The target is an integrase from Gammaproteobacteria, possibly just one domain of it. Its binding site combines a largely hydrophobic helix face, a neighboring strand and the adjoining loops.

Target sequence: MVSLSVNITNAAVISALIRAETLIMFLSAKGVQVKSVSLRHAQPVIRIARHAWCDEIKKQGRARFDHTGNDRFGRFRQGVYLDESGCRVVWSESIH

Starting minibinder, 63 residues: MSKESIEIYKEAAKNLLQRVHAKNYDVPATIDVYYDEKEDAVVGDMRTLDGEHFLTVIYYGKN

Modelled complex:
């Protein structure tokens, strides 16, 4: 019903939000603080606080790092995990 | 972003935040949804009244 009475783009975004919700609930169950969810082109980007879960993803070789910069605490990079649902999970971490 | 899309995305953001709050937190929260013209984005903000938890949902217009 909703998908035909709403344009195809809106239906895709609503579907993406549903997939993001599932992942948010999973992360919350592990004690991970989810800070924001943003969508551009119907791909959810879920920003989280640094957590031991991020370290597990890194140990598994499933994290990528595609941003570096500086803040008031020094150099940092952005960790990125691409979930099977198509959502991206991102966090900021310091570089040694 | 069209007016129709703005209202659809506001409703979607509100519903998501309501479900996340209901499932994860016992403390009452405020939920505020609005359209940010400068960013061409629909924004939903949830904040628990104790200040301990928050979640922001942002949907950017398609460009």
């Amino acid at each position: 019903m909703v998908s035909l009475s709403v344009n195809i783009t809106n239906a895709a975004v609503i579907s993406a939000l549903i997939r993001a919700e599932t992942l948010i609930m999973f992360l919350s169950a592990k004690g991970v603080q989810v800070k924001s969810v943003s969508l551009r082109h119907a791909q959810p980007v879920i920003r989280i606080a640094r957590h031991a879960w991020c370290d597990e993803i890194k140990k598994q070789g499933r994290a990528r790092f595609d941003h570096t910069g500086n803040d008031r605490f020094g150099r940092f990079r952005q960790g990125v995990y691409l979930d099977e649902s198509g959502c991206r999970v991102v966090w900021s971490e310091s570089i040694h | 972003m069209s007016k129709e899309s703005i209202e659809i995305y506001k409703e979607a953001a509100k519903n998501l935040l309501q479900r996340v709050h209901a499932k994860n937190y016992d403390v009452p929260a405020t939920i505020d949804v609005y359209y940010d013209e400068k960013e061409d984005a629909v924004v939903g903000d949830m904040r628990t009244l104790d200040g301990e938890h928050f979640l922001t949902v942002i949907y950017y217009g398609k460009n």

All structures and binding outcomes here come from computation, not experiment. The binder lays its first helix against the target's helix and pairs its third strand with the target's strand. Each mutant is built on and compared with the template, the best design so far. Residues belong to the binder unless marked as the target's.

## Mutant 1

Helix residue Arg19 forms a salt bridge with target Glu21, and terminal Asn63 grazes target His41. Do leucine in place of Arg19 and serine in place of Asn63 make a better binder?

Result: No, a far worse one is predicted, with no reliable pose. Leucine cannot pair with a carboxylate, so the missing salt bridge is the likelier cause.

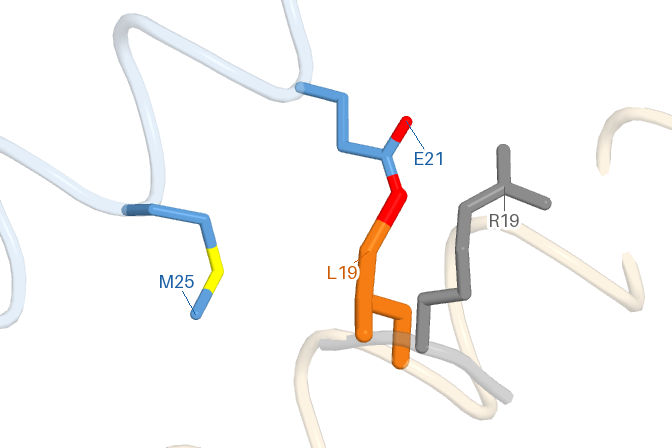
Leucine (orange) in place of Arg19 (gray), with target Glu21 and Met25 (blue). Each close-up shows one of several predicted models, with close polar atoms joined by dashes; the text counts only contacts that most of the models share.

## Mutant 2

Helix residues Ser5 and Tyr9 hydrogen-bond to target Asn10, and Tyr9 also lies against target Val13. How does a design with threonine in place of Ser5 and leucine in place of Tyr9 compare with the template?

Result: It probably underperforms. Its placement is uncertain, but leucine lacks tyrosine's hydrogen-bonding hydroxyl, which may matter.

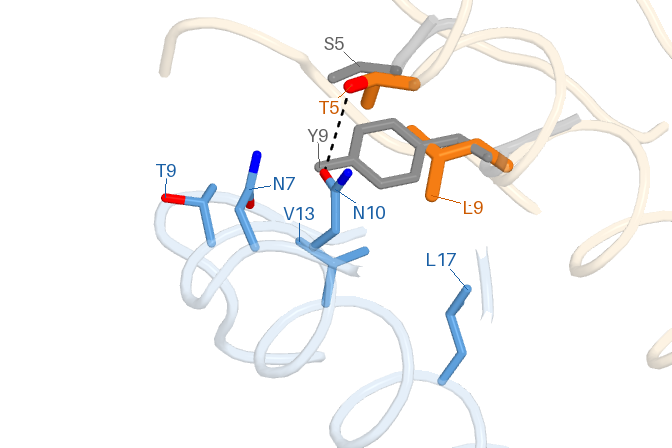
Leucine in place of Tyr9 and threonine in place of Ser5, with target Asn10 and Val13.

## Mutant 3

In the helix, Ala12 grazes target Leu17, and Asn24 grazes target Met25 and Ser28. Loop residue Tyr59 rests on target Val13 and Leu39. Is there any binding benefit from leucine in place of Ala12, valine in place of Asn24 and lysine in place of Tyr59?

Result: Yes, a large predicted benefit, and this becomes the template. Leu12 reaches target Ile14 and Leu17, plausibly covering hydrophobic surface that alanine cannot, and Val24 meets target Ser28. Lys59 makes a backbone hydrogen bond with target Leu39 and lies against target Arg40 despite their like charges.

The pose also shifts: Leu55 and Val57 take over the strand pairing, Phe54 gains target Val34 and Val37, and Glu52 hydrogen-bonds to target Gln33. No mutation can be credited alone.

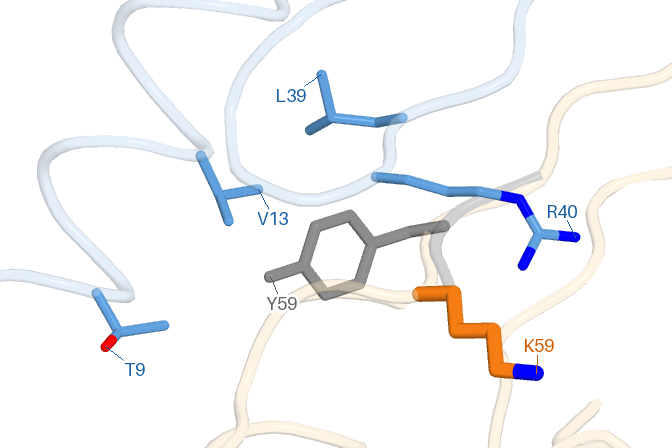
Lysine in place of Tyr59, with target Leu39 and Arg40.

## Mutant 4

Helix residue Ile8 grazes target Asn10, strand residue Phe54 nestles against target Ile24, Val34 and Val37, and Lys59 adjoins target Leu39 and Arg40. Do valine in place of Ile8, tryptophan in place of Phe54 and arginine in place of Lys59 improve the binder?

Result: No, it is predicted to be worse. Val8 remains peripheral and Arg59 bonds to target Arg40's backbone, but the pose shifts and Tyr9 loses target Asn10. Trp54 only skims the surface, perhaps because it is too large for phenylalanine's niche.

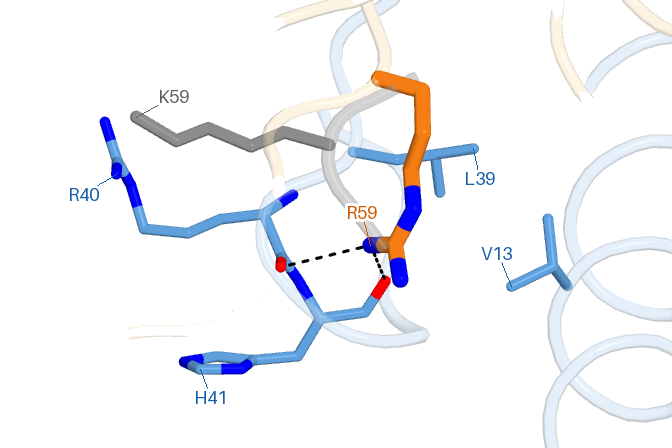
Arginine in place of Lys59, with target Leu39 and Arg40.

## Mutant 5

Leu12 covers target Ile14 and Leu17, and loop residue Lys62 touches target His41. How does the binder fare with asparagine in place of Leu12 and arginine in place of Lys62?

Result: It probably falls far below the template, and no dependable pose emerges. A polar amide likely suits that hydrophobic patch poorly.

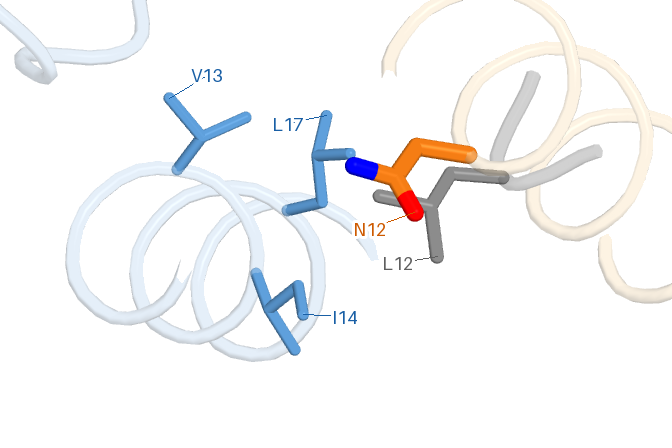
Asparagine in place of Leu12, with target Ile14 and Leu17.

## Mutant 6

Helix residue Val20 grazes target Ile24 and Met25, Glu52 bonds to target Gln33, and Val57 pairs with the target strand while touching its Ser38. Is anything gained from tryptophan in place of Val20 and glutamine in place of both Glu52 and Val57?

Result: No, they are a large predicted liability. Trp20 reaches target Ile24 and Val34, but Gln52 loses its hydrogen bond and Gln57 keeps only backbone pairing. Val24 and Thr56 also lose contacts, suggesting a poorer overall fit.

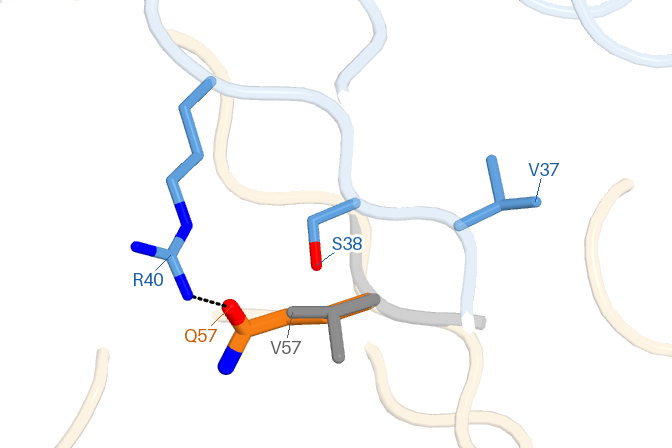
Glutamine in place of Val57, with target Val37 and Ser38.

## Mutant 7

Tyr9 engages target Asn10 and Val13, helix residue Lys23 touches target Met25, and loop residue Tyr60 contacts target Thr9, Val13, His41 and Ala42. Do isoleucine in place of Tyr9, arginine in place of Lys23 and phenylalanine in place of Tyr60 make a better binder?

Result: No, a much worse one is expected. Arg23 retains target Met25, but Ile9 keeps only target Val13 and Phe60 has no lasting contact. Both tyrosine hydroxyls may help seat their rings.

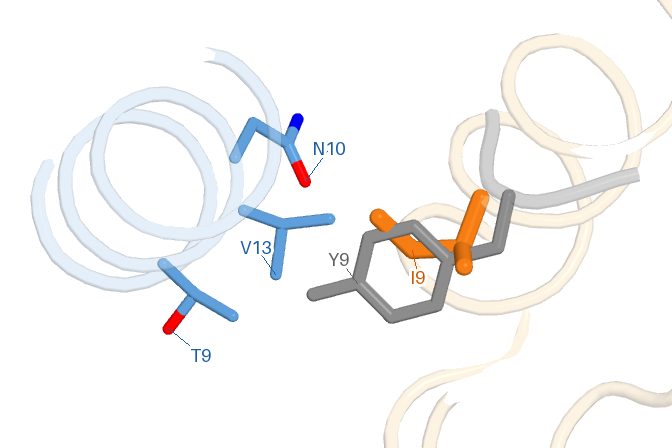
Isoleucine in place of Tyr9, with target Asn10 and Val13.

## Mutant 8

Along the helix, Glu4 grazes target Val2, Ser5 bonds to target Asn10, and Leu16 leans on target Glu21. How do tyrosine in place of both Glu4 and Ser5 and asparagine in place of Leu16 affect the binder?

Result: It probably underperforms badly, and cannot be placed reliably. The rings may crowd the interface, or asparagine may weaken the helix.

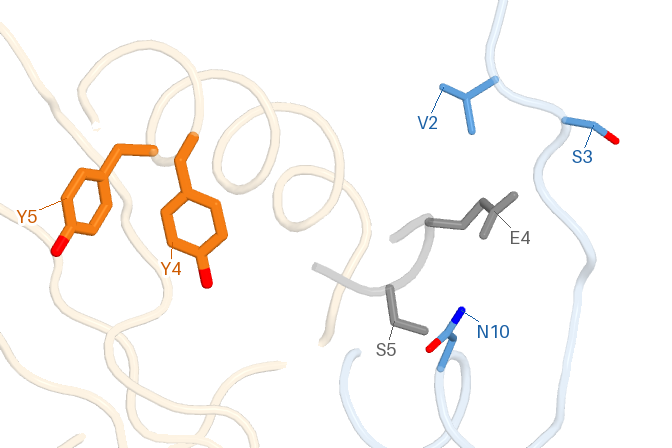
Tyrosines in place of Glu4 and Ser5, overlaid on the template's pose, with target Val2 and Asn10.

## Mutant 9

Tyr9 engages target Asn10 and Val13, while loop residue Tyr25 brushes target Val34. Is there any benefit from serine in place of Tyr9 and aspartate in place of Tyr25?

Result: None. The predicted loss is large and the pose unresolved. Serine keeps a hydroxyl but presumably lacks tyrosine's reach and packing surface.

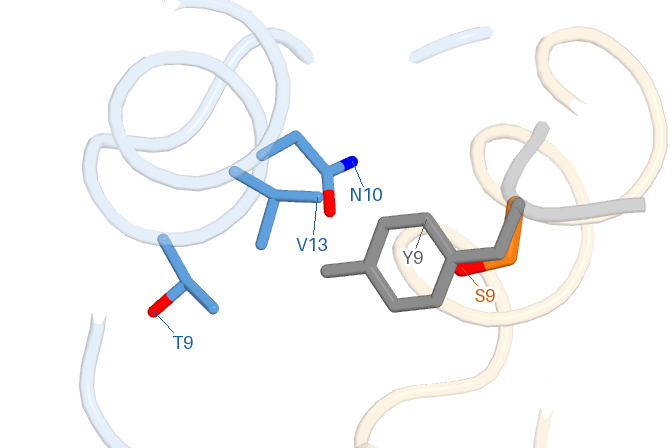
Serine in place of Tyr9, overlaid on the template's pose, with target Asn10 and Val13.

## Mutant 10

Lys23 rests on target Met25, and Lys62 on target His41. Do glycine in place of Lys23 and methionine in place of Lys62 improve binding?

Result: No, predicted binding is far worse, without a trustworthy pose. Glycine removes side-chain packing and may loosen the helix, though methionine could share the blame.

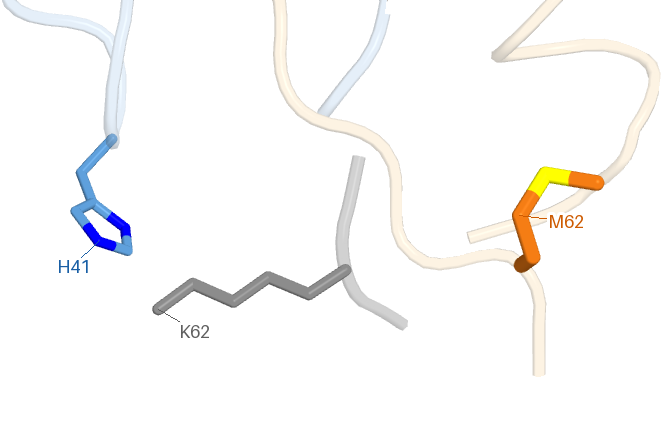
Methionine in place of Lys62, overlaid on the template's pose, with target His41.

## Mutant 11

Strand residue Ile58 grazes target Val13, Leu17 and Leu39, and Tyr60 contacts target Thr9, Val13, His41 and Ala42. How does the binder fare with methionine in place of Ile58 and aspartate in place of Tyr60?

Result: It probably underperforms the template. Met58 settles against target Leu17 and Leu39, but Asp60 disengages and Tyr9 loses target Asn10. Losing the ring plausibly outweighs methionine's added packing.

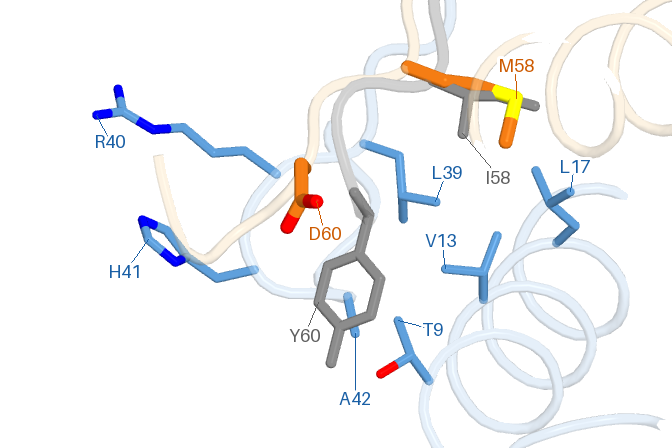
Aspartate in place of Tyr60 and methionine in place of Ile58, with target Val13, Leu17, Leu39 and His41.

## Mutant 12

Ser5 bonds to target Asn10, Ile58 grazes target Val13, Leu17 and Leu39, and Lys59 adjoins target Leu39 and Arg40. Is anything gained from alanine in place of Ser5, threonine in place of Ile58 and tyrosine in place of Lys59?

Result: No, they are a predicted liability. Ala5 loses contact, Thr58 takes up backbone pairing, and Tyr59 lies on target Leu17 and Leu39. The strand appears to slip toward its starting alignment, costing contacts at Glu52 and Phe54.

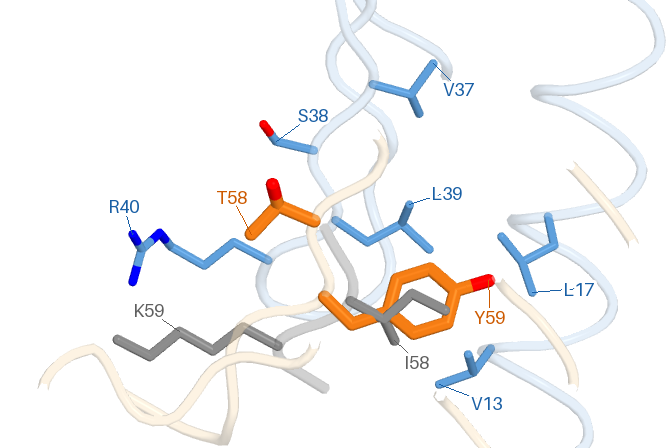
Tyrosine in place of Lys59 and threonine in place of Ile58, with target Leu17, Val37 and Leu39.

## Mutant 13

Leu16 leans on target Glu21, and Asn63 hydrogen-bonds to target Thr9. Do glutamate in place of Leu16 and histidine in place of Asn63 make a better binder?

Result: No, a far worse one is predicted, with uncertain placement. Repulsion between Glu16 and target Glu21 is a reasonable explanation.

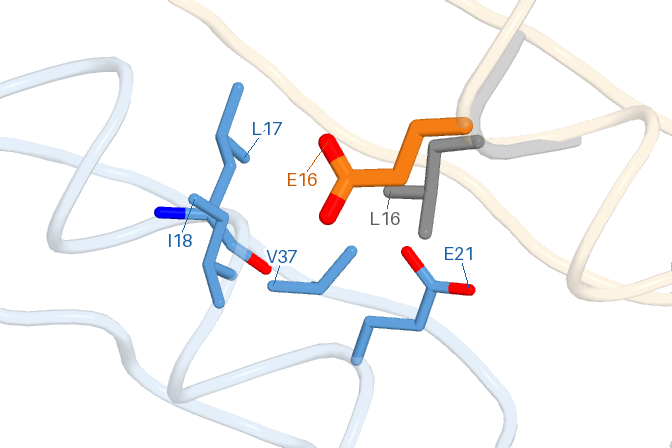
Glutamate in place of Leu16, overlaid on the template's pose, with target Leu17 and Glu21.

## Mutant 14

Tyr9 engages target Asn10 and Val13, and Leu12 covers target Ile14 and Leu17. How do valine in place of Tyr9 and phenylalanine in place of Leu12 affect the binder?

Result: It probably trails the template by far. Val9 merely brushes target Val13, and Phe12 trades target Leu17 for target Ile18. Glu52 and Leu55 each lose hydrogen bonding, suggesting that helix changes can unsettle the strand.

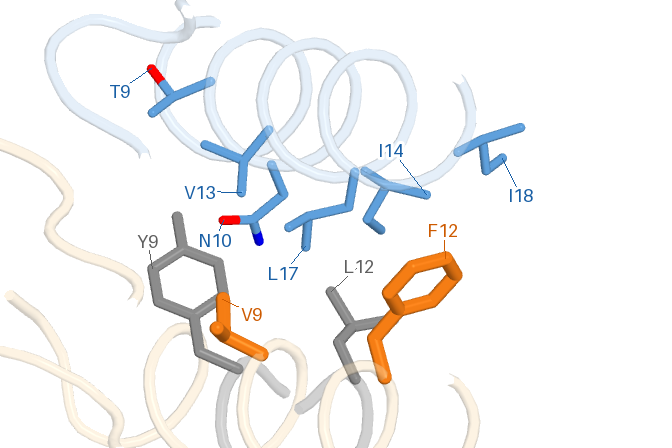
Phenylalanine in place of Leu12 and valine in place of Tyr9, with target Val13, Ile14 and Ile18.

## Mutant 15

Tyr9 bonds to target Asn10, Arg19 pairs with target Glu21, and Tyr60 sits by target Val13 and His41. Is there any benefit from tryptophan in place of Tyr9, glycine in place of Arg19 and phenylalanine in place of Tyr60?

Result: None. A large loss is predicted, with no settled pose. Keeping aromatic rings apparently cannot compensate for removing the hydroxyls and salt bridge.

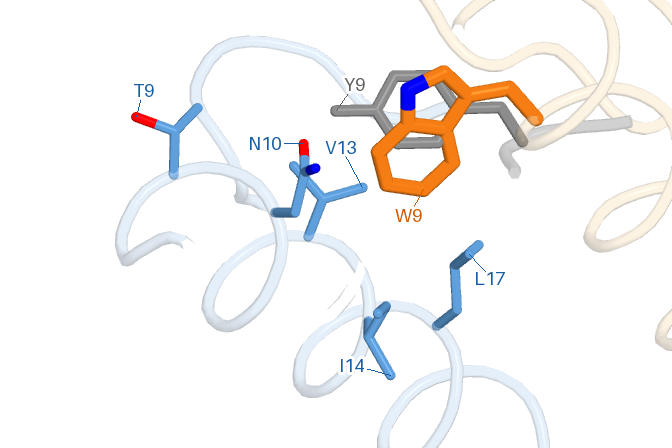
Tryptophan in place of Tyr9, with target Asn10 and Val13.

## Mutant 16

Leu16 touches target Glu21, and Tyr60 sits by target Val13 and His41. Do arginine in place of Leu16 and tryptophan in place of Tyr60 improve binding?

Result: No, modelled binding is far worse and the pose unclear. Although arginine could complement target Glu21, either larger side chain may fit poorly.

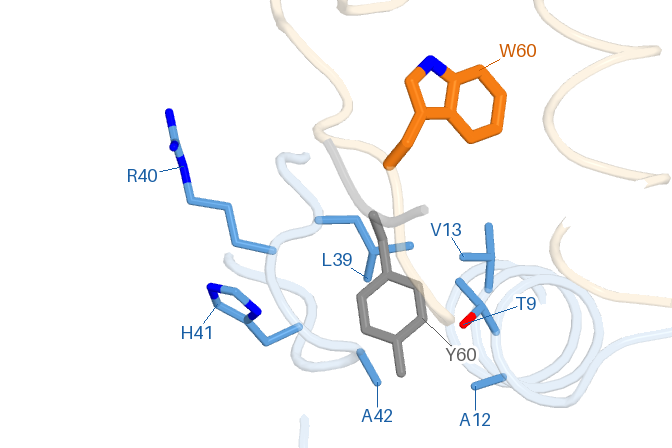
Tryptophan in place of Tyr60, overlaid on the template's pose, with target Val13, His41 and Ala42.

## Mutant 17

Tyr9 bonds to target Asn10, Tyr60 sits by target Val13 and His41, and Asn63 bonds to target Thr9. How does the binder fare with glycine in place of Tyr9, glutamine in place of Tyr60 and tyrosine in place of Asn63?

Result: It probably underperforms greatly. Gly9 and Gln60 both disengage. Tyr63 touches target Thr9 and Lys23 gains a salt bridge to target Glu21, seemingly too little to replace both rings.

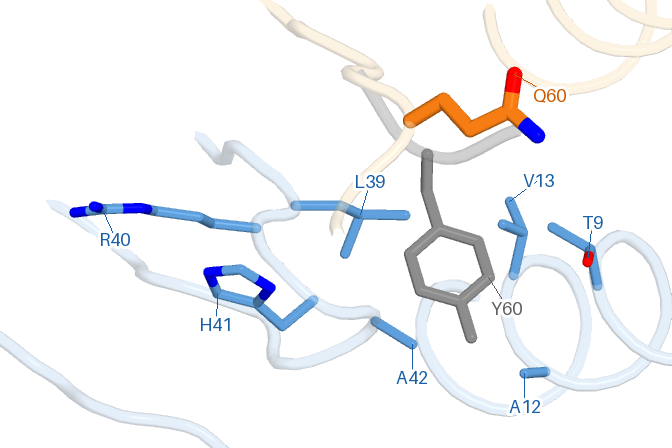
Glutamine in place of Tyr60, with target Val13, His41 and Ala42.

## Mutant 18

Leu55 makes backbone hydrogen bonds with target Lys35 and Val37, and its strand neighbor Thr56 touches target Val37. Is anything gained from tyrosine in place of Leu55 and methionine in place of Thr56?

Result: Yes, a predicted benefit, and this becomes the template. Tyr55 keeps the pairing and adds contact with target Ser36, while Met56 retains target Val37. Leu16 eases away from target Glu21. Broader coverage of the target strand may explain the gain, though neither mutation is tested alone.

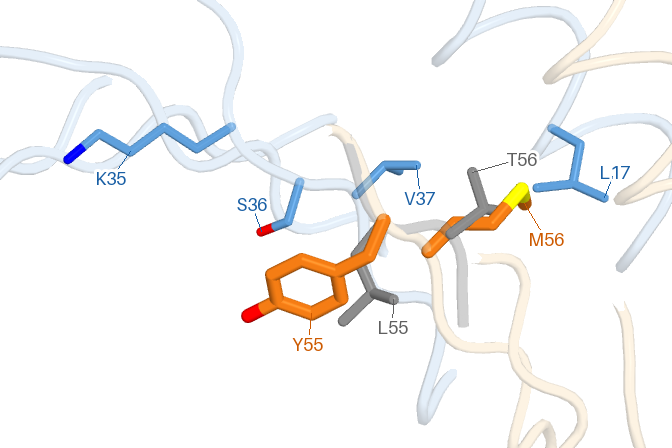
Tyrosine in place of Leu55 and methionine in place of Thr56, with target Lys35, Ser36 and Val37.

## Mutant 19

Leu16 grazes target Leu17 and Glu21, Phe54 nestles against target Ile24, Val34 and Val37, and Tyr55 covers target Ser36. Do phenylalanine in place of Leu16 and leucine in place of both Phe54 and Tyr55 make a better binder?

Result: No, a worse one is predicted. Phe16 spreads across target Leu17, Ala20, Glu21 and Ile24, but Leu54 holds only target Val34 and Ser36, and Leu55 keeps just backbone pairing. Lost strand packing likely outweighs the added helix contact.

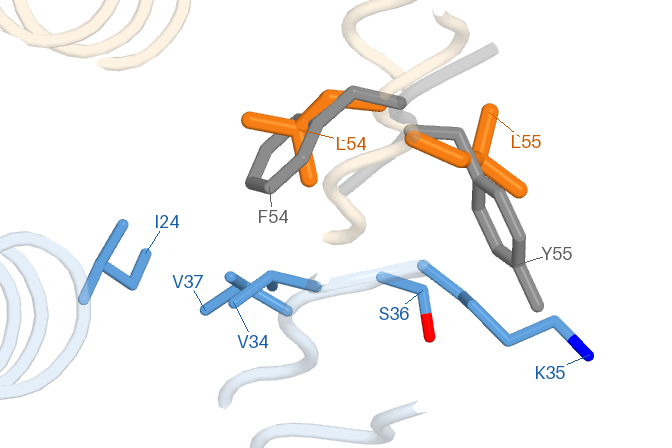
Leucines in place of Phe54 and Tyr55, with target Ile24, Val34, Ser36 and Val37.

## What the predictions favor

The best design overall is mutant 18, predicted to bind far better than the start. It carries Leu12, Val24 and Lys59 from mutant 3, plus Tyr55 and Met56.

Final sequence: MSKESIEIYKELAKNLLQRVHAKVYDVPATIDVYYDEKEDAVVGDMRTLDGEHFYMVIKYGKN

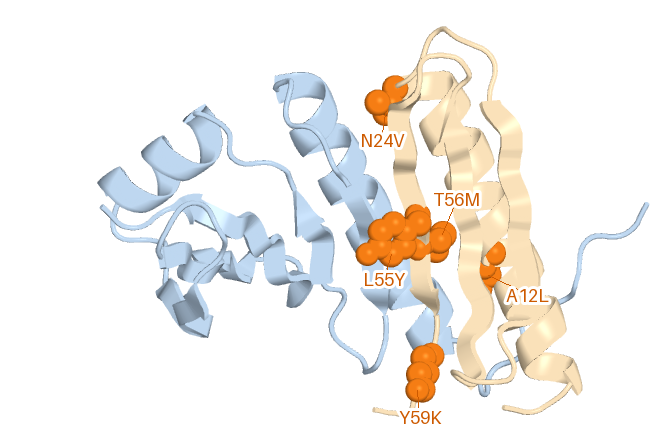
The final complex, with the target pale blue, the binder pale orange and side chains that differ from the start as orange spheres.

Because every mutant combines mutations, preferences at single positions are inferences. On the binder's helix, the predictions favor tyrosine at 9 to hydrogen-bond with target Asn10 and cover target Val13, and leucine at 12 for target Ile14 and Leu17. They also favor a positive charge at 19 for target Glu21, a long side chain at 23 against target Met25, and valine at 24 beside target Ser28.

Along the strand and following loop, they favor backbone pairing through positions 55, 57 and 59. Side chains complete the fit: Glu52 bonds to target Gln33, Phe54 fills the hydrophobic niche, Tyr55 and Met56 cover the target strand, and Tyr60 meets target Val13, His41 and Ala42.

The predictions argue against replacing Tyr9 or Tyr60, even with other aromatics, and against polar or charged residues at 12 or 16, glycine in the helix, and extra bulk that costs existing strand contacts.